# Substitutions in a minibinder against a C-type lysozyme inhibitor domain

The target is a C-type lysozyme inhibitor domain-containing protein from Enterobacterales.

Target sequence: MKKAIIATLAGFTLAGCSQFSHQTESPTEELHYQCGTLPLTITLDKPAQQVSMVLDGEQLKLKQIESASGTQYSDGHYTFWSKGNQAFVQRGENVIIDDCVQK

Starting minibinder: SRAEREAVRDMERFERRIKRLIANGLTRDQLEAFVAEFEAAMAYHRAEANSLEDPELRDDALFNLRAYGGRVLRLIREFRAQ

In silico complex, binder last:
């Protein structure tokens, strides 16, 4: 007769693994445009390939789409199209926020 | 490109023209005639840009058409809102 098997507890280990890695915040930038008399702030999330903006009290999130000149972001209804320091917002093919210049 | 330059020059002509019409007391009938001409020009230049085989030249022409045409659209909207 040999030796009791020590049934070691499946103990609750304390959660000593706080994730102490600093969580790098998603690198977002604010881009500030002046569109005639209208200020427009764009939040750019490069890793997500997305911009967001508030339009008429609603937040829009626009994904980058293929563009051969400048950069385009769209949700299928609205498009933010920028090139250099110029930009505009269109709904369908109609420009609804025009003459935007990055500050 | 030639398509881009022609679109830009045409939109600049439309912008100068509506500004002059506004300064001289633009009427509703004059506005509607202007808008019809402007919309036809936008459609023409969009078709010209979309006929380009080089996607960079196409998107350049489209970007500038909409950027400069947007200035004319703003003036139309502001006048209508008065």
């Amino acid at each position: 007769m040999k030796k009791a098997i020590i049934a070691t507890l499946a103990g609750f280990t304390l959660a000593g693994c706080s994730q102490f890695s600093h969580q790098t915040e998603s690198p977002t930038e604010e881009l500030h445009y002046q569109c005639g008399t209208l200020p427009l702030t764009i939040t750019l999330d490069k890793p997500a390939q997305q911009v967001s903006m508030v339009l008429d009290g609603e937040q829009l999130k626009l994904k980058q789409i293929e563009s051969a000149s400048g950069t385009q972001y769209s949700d299928g209804h609205y498009t933010f199209w920028s090139k250099g320091n110029q930009a505009f917002v269109q709904r369908g093919e109609n420009v609804i926020i025009d003459d935007c210049v990055q500050k | 490109s030639r398509a881009e330059r022609e679109a830009v020059r045409d939109m600049e002509r439309f912008e100068r023209r509506i500004k002059r019409l506004i300064a001289n007391g633009l009427t509703r009938d004059q506005l509607e005639a202007f808008v019809a001409e402007f919309e036809a020009a936008m459609a023409y230049h969009r078709a010209e840009a979309n006929s380009l085989e080089d996607p960079e030249l196409r998107d350049d022409a489209l970007f500038n058409l909409r950027a400069y045409g947007g200035r004319v659209l703003r003036l139309i909207r502001e006048f209508r809102a008065q």

All structures and effects on binding described here are computed predictions, not measurements.

## Trial 1: L62Y

The prediction for L62Y lists its effect on binding as strongly unfavorable. Leu62, in the binder's third helix, rests against the target's Trp81, and Tyr62 does the same without finding another partner. The contacts do not explain so large a loss, though a longer, more rigid side chain may fit this spot poorly. The starting design remains the baseline, the best design so far, on which each new substitution is made.

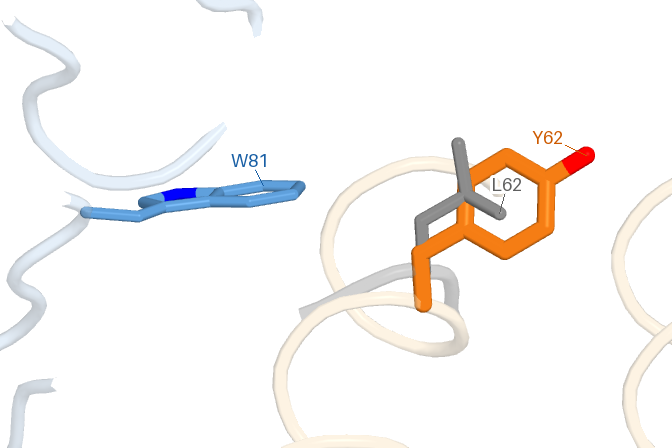
L62Y beside the target's Trp81, with the old side chain in gray, the new one in orange and target residues in blue. Throughout, dashed lines are the polar contacts of just the one model drawn; the text follows the consensus of the predictions, so the two can differ.

## Trial 2: R66Y

For the R66Y variant, the predicted strength of binding grows. Arg66, one turn farther along the binder's third helix, lies against the target's Phe88 and Val95. Tyr66 keeps those contacts and also reaches the target's Trp81 and Gln90.

Arginine carries a charge that is costly to shield from water, and here it has no salt bridge to repay that cost. A neutral side chain plausibly suits this largely nonpolar surface better. R66Y is carried forward into the baseline.

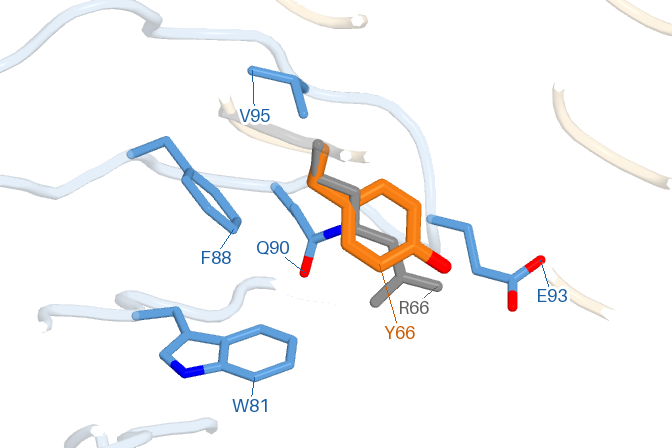
R66Y with the target's Trp81, Phe88, Gln90, Glu93 and Val95.

## Trial 3: L73Y

The computed outcome of L73Y is no real change in binding to the target. Leu73, in the binder's third helix, sits against the target's Val95, whereas Tyr73 only grazes Asn94 and Val95. Elsewhere, the binder's Arg77 picks up a contact with the target's Ile96, which may offset the looser fit. The baseline keeps leucine.

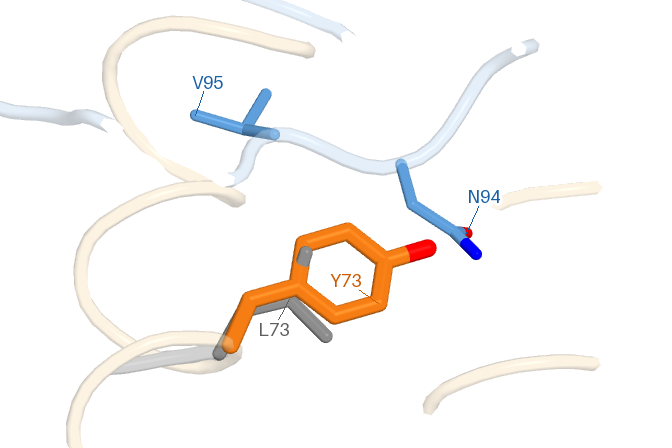
L73Y near the target's Asn94 and Val95.

## Trial 4: R71D

Against the baseline, R71D likely ties on predicted binding. Arg71, in the binder's third helix, forms a salt bridge with the target's Asp99. Asp71 gives that up and puts a negative charge near the target's Asp98 and Asp99.

Such a reversal looks harmful on paper, and the contacts do not explain the tie. One possibility is that water screens the charges on this acidic loop, weakening attraction and repulsion alike. Arg71 stays.

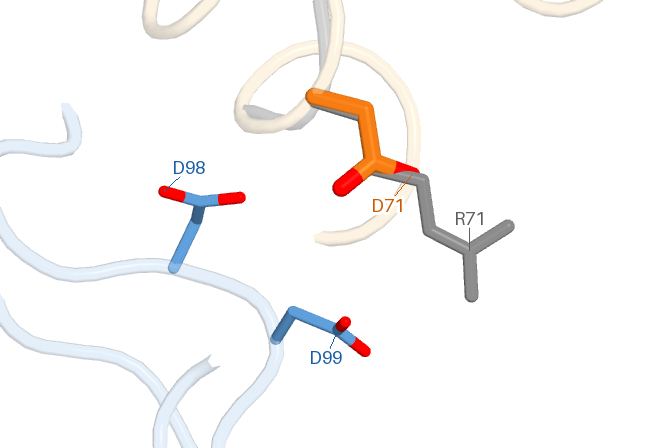
R71D near the target's Asp98 and Asp99.

## Trial 5: F63I

Under F63I, predicted affinity for the target goes down sharply. Phe63, in the binder's third helix, spreads its ring across the target's Trp81, Ser82, Lys83, Gln86 and Phe88. Ile63 keeps Trp81 and Lys83 and touches Ser69, but no longer reaches Ser82, Gln86 or Phe88. Farther along the helix, the binder's Arg74 loses its contact and salt bridge with the target's Asp98, while Leu73 comes to rest against that residue.

Isoleucine is nonpolar too, so the likely problem is shape: a short, branched side chain cannot cover the same surface as a flat ring. The substitution is dropped.

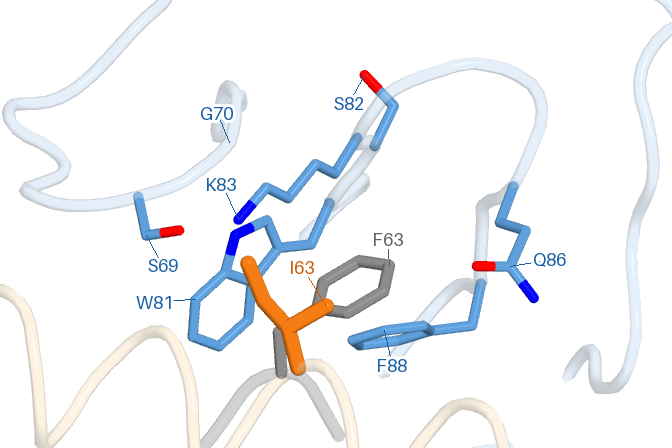
F63I among target residues including Ser69, Trp81, Lys83, Gln86 and Phe88.

## Trial 6: A47S

The prediction for A47S shows a null effect on binding. Position 47 lies in the binder's second helix, and neither alanine nor serine makes lasting contact with the target. The added hydroxyl apparently has nothing to engage across the interface, and the baseline retains Ala47.

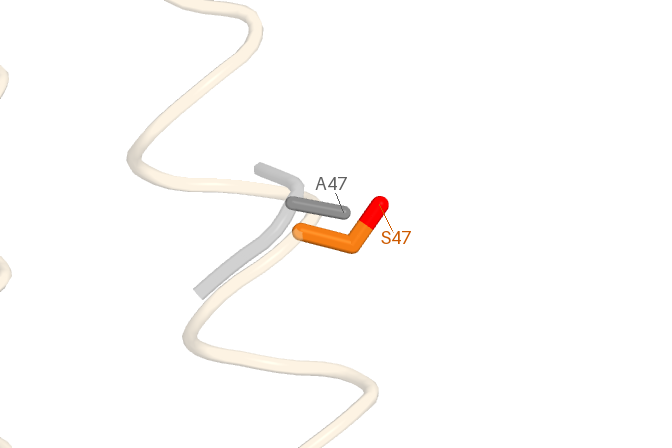
A47S, with no target residue close enough to be drawn.

## Trial 7: F63D

For the F63D variant, the modelled strength of binding shrinks drastically. With Phe63, the binder's third helix rests on the target's strand residues around Trp81 and Phe88. With Asp63, the binder cannot be placed reliably on the target, so no new contacts can be described.

Aspartate removes the ring and would bring a small, strongly hydrated charge to an aromatic surface, either of which could account for the loss. Phe63 is kept.

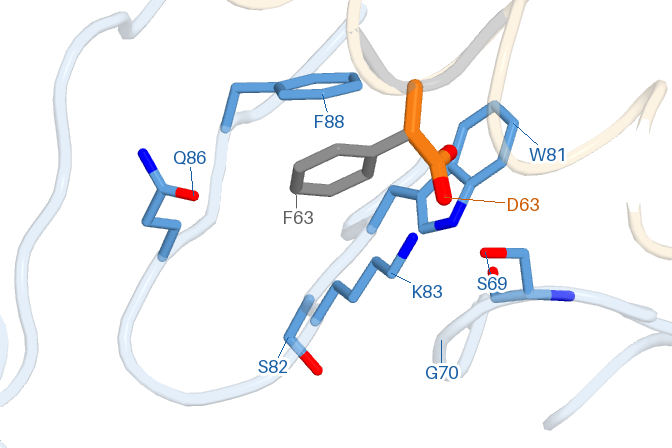
F63D, laid onto the earlier design's pose, with target residues including Trp81, Lys83 and Phe88.

## Trial 8: R77T

The predicted outcome of R77T is essentially unchanged binding. Arg77, late in the binder's third helix, forms a hydrogen bond to the backbone of the target's Val95 and a salt bridge with Asp98. The much shorter Thr77 makes no persistent contact with the target.

Polar interactions made by a long, flexible side chain often yield little net benefit, because they replace good interactions with water and restrict the side chain's motion. That may be the case here. The baseline keeps Arg77.

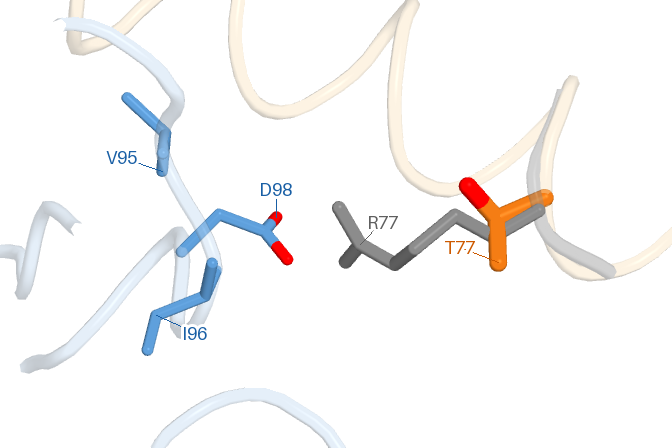
R77T near the target's Val95, Ile96 and Asp98.

## Trial 9: E48A

Compared with the baseline, E48A likely ties on computed binding. Glu48, in the binder's second helix, has no regular partner on the target, and neither does Ala48. Removing this negative charge seems to matter little to the interface, and the substitution is not carried forward.

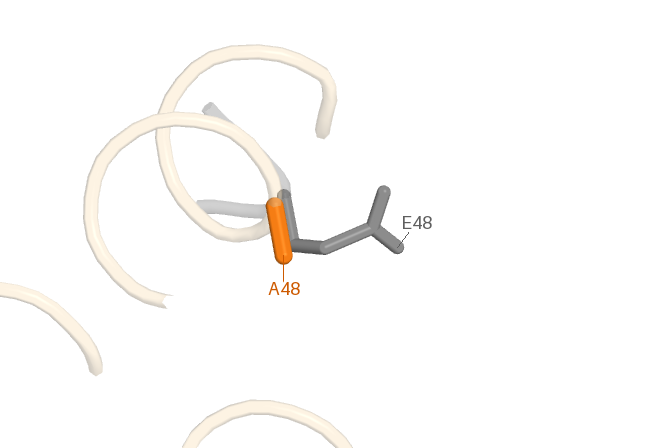
E48A, with no target residue within drawing range.

## Trial 10: G70Y

Under G70Y, modelled affinity for the target goes down steeply. Gly70, in the binder's third helix, only brushes the target's Val95 and Asp98. Tyr70 presses against Asp98, and the binder's Arg74 loses its own close packing with that residue.

Glycine has no side chain, which lets a helix approach another surface closely. A large ring here probably crowds the target's loop and disturbs the neighboring fit, so a new contact need not be a gain. Gly70 stays.

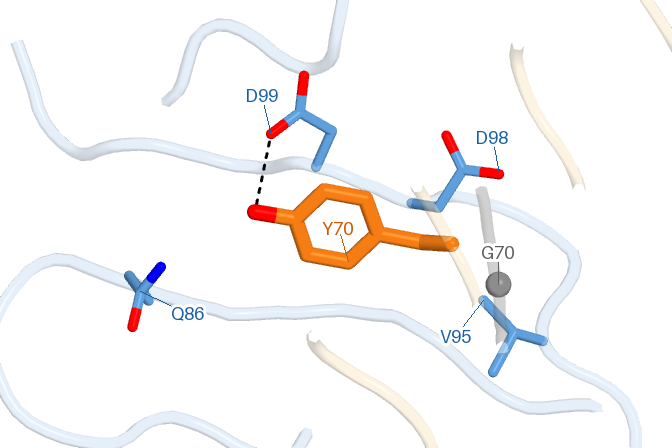
G70Y with the target's Gln86, Val95, Asp98 and Asp99.

## Trial 11: N24G

The prediction for N24G puts its effect on binding at about nil. Asn24 belongs to the binder's first helix and forms no consistent contact with the target, nor does Gly24. Glycine loosens the backbone, but any such effect does not appear to reach the interface. The baseline is unchanged.

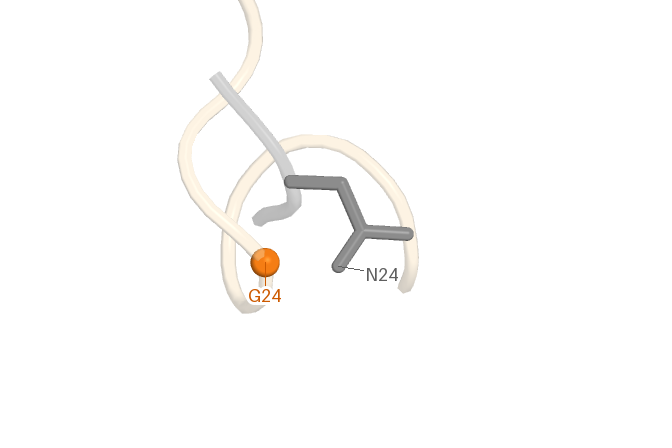
N24G, with no target residue near enough to show.

## Trial 12: Y66F

For the Y66F variant, the predicted strength of binding persists. Tyr66, in the binder's third helix, contacts the target's Trp81, Phe88, Gln90 and Val95. Phe66, the same ring without the hydroxyl, keeps all but Val95. This suggests that neither the hydroxyl nor the Val95 contact is essential to the gain over arginine. With no improvement, Tyr66 remains.

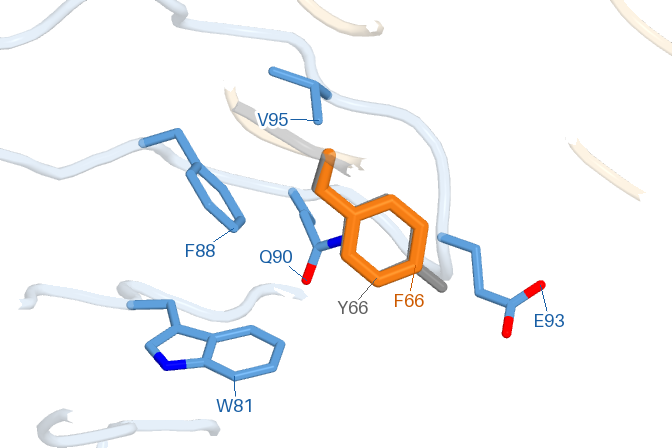
Y66F with the target's Trp81, Phe88, Gln90, Glu93 and Val95.

## Trial 13: L26M

The modelled outcome of L26M is no appreciable change in binding. Position 26 lies in a loop of the binder, where neither leucine nor methionine settles against the target. Exchanging nonpolar side chains of similar size away from the interface would be expected to do little. Leu26 is retained.

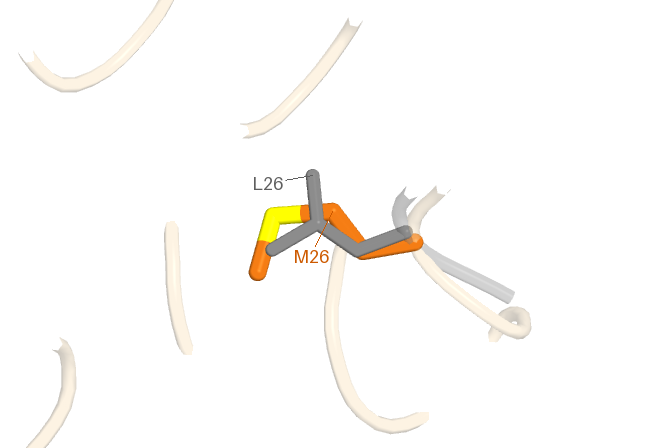
L26M, with no target residue close enough to be drawn.

## Trial 14: Y66S

Against the baseline, Y66S is likely a draw on predicted binding. Where the binder's Tyr66 spans the target's Trp81, Phe88, Gln90 and Val95, the small Ser66 touches Phe88 and forms a hydrogen bond with Gln90.

That bond may make up for some of the lost packing. The tie also suggests that the benefit of R66Y owes more to removing arginine than to adding a ring. The baseline keeps tyrosine.

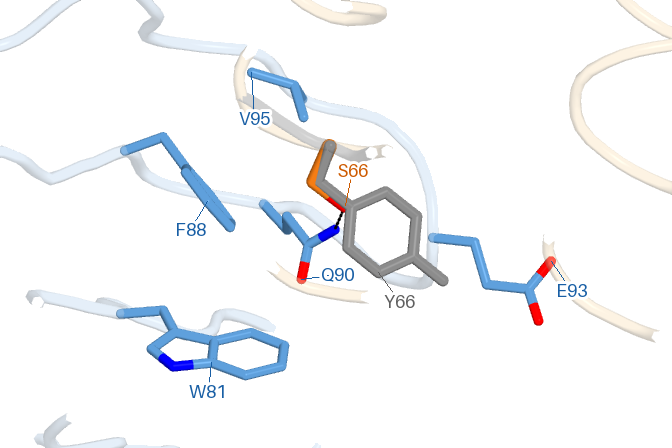
Y66S beside the target's Trp81, Phe88, Gln90, Glu93 and Val95.

## Trial 15: Y66L

Under Y66L, computed affinity for the target holds steady. The binder's Leu66 preserves tyrosine's contacts with the target's Trp81, Phe88 and Val95, losing Gln90. Aromatic, aliphatic and small polar side chains thus fare about equally here. What they share is a lack of charge, which may be what this surface chiefly requires. Tyr66 stays in place.

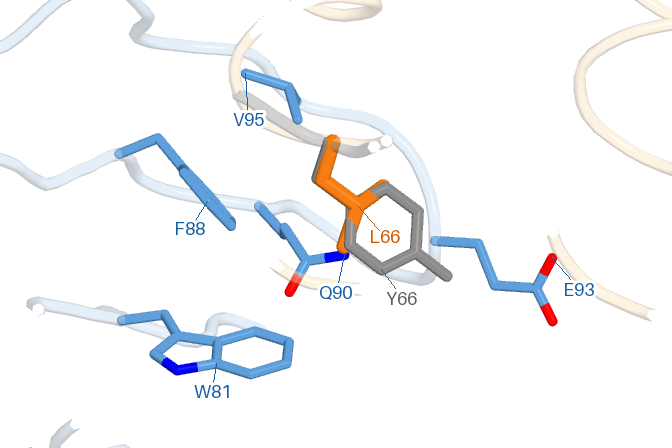
Y66L among the target's Trp81, Phe88, Gln90, Glu93 and Val95.

## Trial 16: F63P

The prediction for F63P marks its effect on binding as severely unfavorable. The binder loses the ring that lies across the target's Trp81, Lys83, Phe88 and their neighbors, and the Pro63 variant yields no trustworthy bound arrangement.

As with isoleucine and aspartate, the missing ring is a likely cause. Proline also lacks the backbone amide hydrogen that a helix uses for hydrogen bonding, so it may distort the third helix as well. The substitution is discarded.

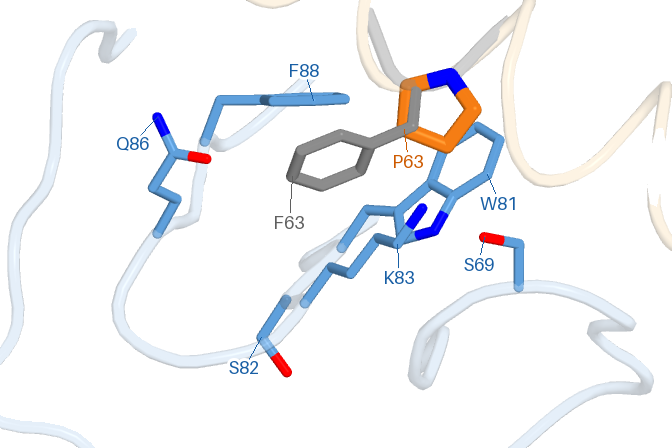
F63P, superimposed on the earlier design's pose, with target residues including Trp81, Lys83 and Phe88.

## Trial 17: F63Y

For the F63Y variant, the expected strength of binding grows. The binder's Tyr63 keeps phenylalanine's contacts with the target's Trp81, Lys83 and Phe88, while those with Ser82 and Gln86 drop away. Elsewhere, the binder's Asp59 loses touch with Trp81, and its Arg77 gains packing and a backbone hydrogen bond with the target's Ile96.

Tyrosine preserves the aromatic ring that the other replacements here lack, which probably explains why it is tolerated. The contacts do not clearly explain why it beats phenylalanine, since the hydroxyl shows no hydrogen bond to the target. A small resettling of the helix may contribute. F63Y joins R66Y in the baseline.

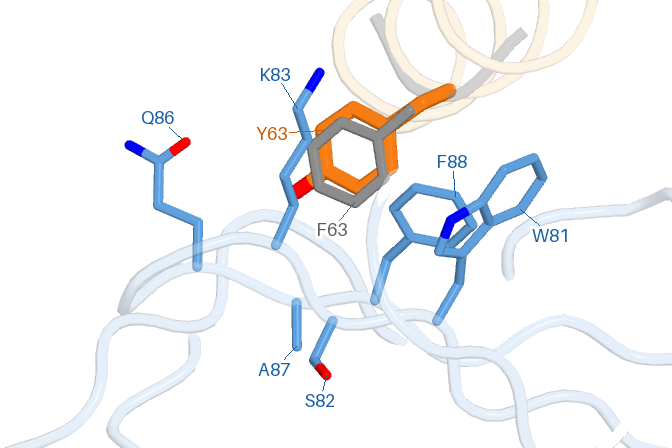
F63Y with the target's Trp81, Ser82, Lys83, Gln86, Ala87 and Phe88.

## Trial 18: L26M

The predicted outcome of L26M, now made on the baseline containing Tyr63, is no real change in binding. As before, this binder loop position makes no sustained contact with the target as either leucine or methionine. Leu26 is kept.

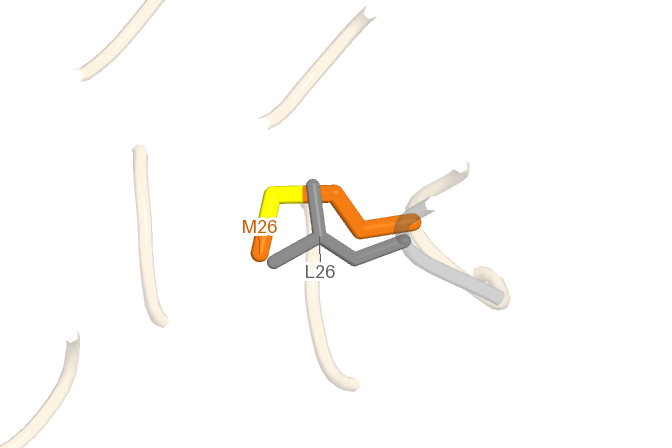
L26M, with no target residue near enough to appear.

## The resulting design

The best design overall carries R66Y and F63Y. It is predicted to bind far better than the starting design, and its interface is modelled with confidence.

Final sequence: SRAEREAVRDMERFERRIKRLIANGLTRDQLEAFVAEFEAAMAYHRAEANSLEDPELRDDALYNLYAYGGRVLRLIREFRAQ

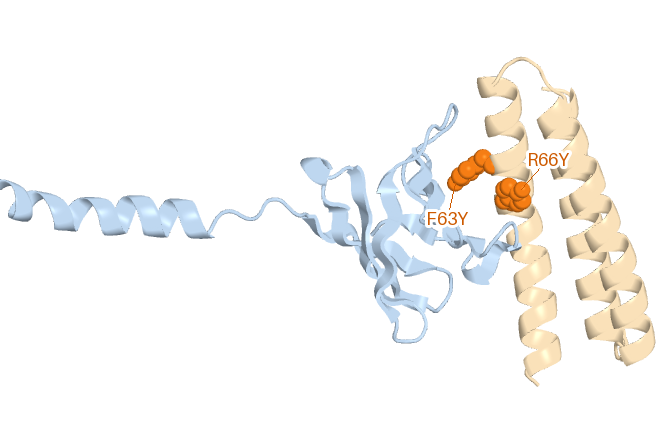
The whole final complex, with the target in pale blue, the binder in pale orange and the side chains that differ from the start as orange spheres.

## What this target wants from a binder

The predictions favor a helix laid across the target's Trp81 and Phe88, with an aromatic ring at binder position 63. Tyrosine does best there, followed by phenylalanine. At binder position 66 they favor an uncharged side chain over arginine, with tyrosine, phenylalanine, leucine and serine about equal. Leucine at 62 and glycine at 70 are worth keeping, although only tyrosine is tested against them.

Polar contacts surround this core. The binder's Asp59 bonds to the backbone of the target's Ala68, and its Asp60 engages Ser69 and Lys83. The binder's Arg46 pairs with the target's Glu93, and its Arg74 with Asp98. None of these is substituted, so their individual worth is unknown. The substitutions at binder positions 71, 73 and 77 leave predicted binding about the same, as do those away from the interface at 24, 26, 47 and 48.

The predictions argue most strongly against isoleucine, aspartate or proline at binder position 63, and against a bulky tyrosine at 62 or 70.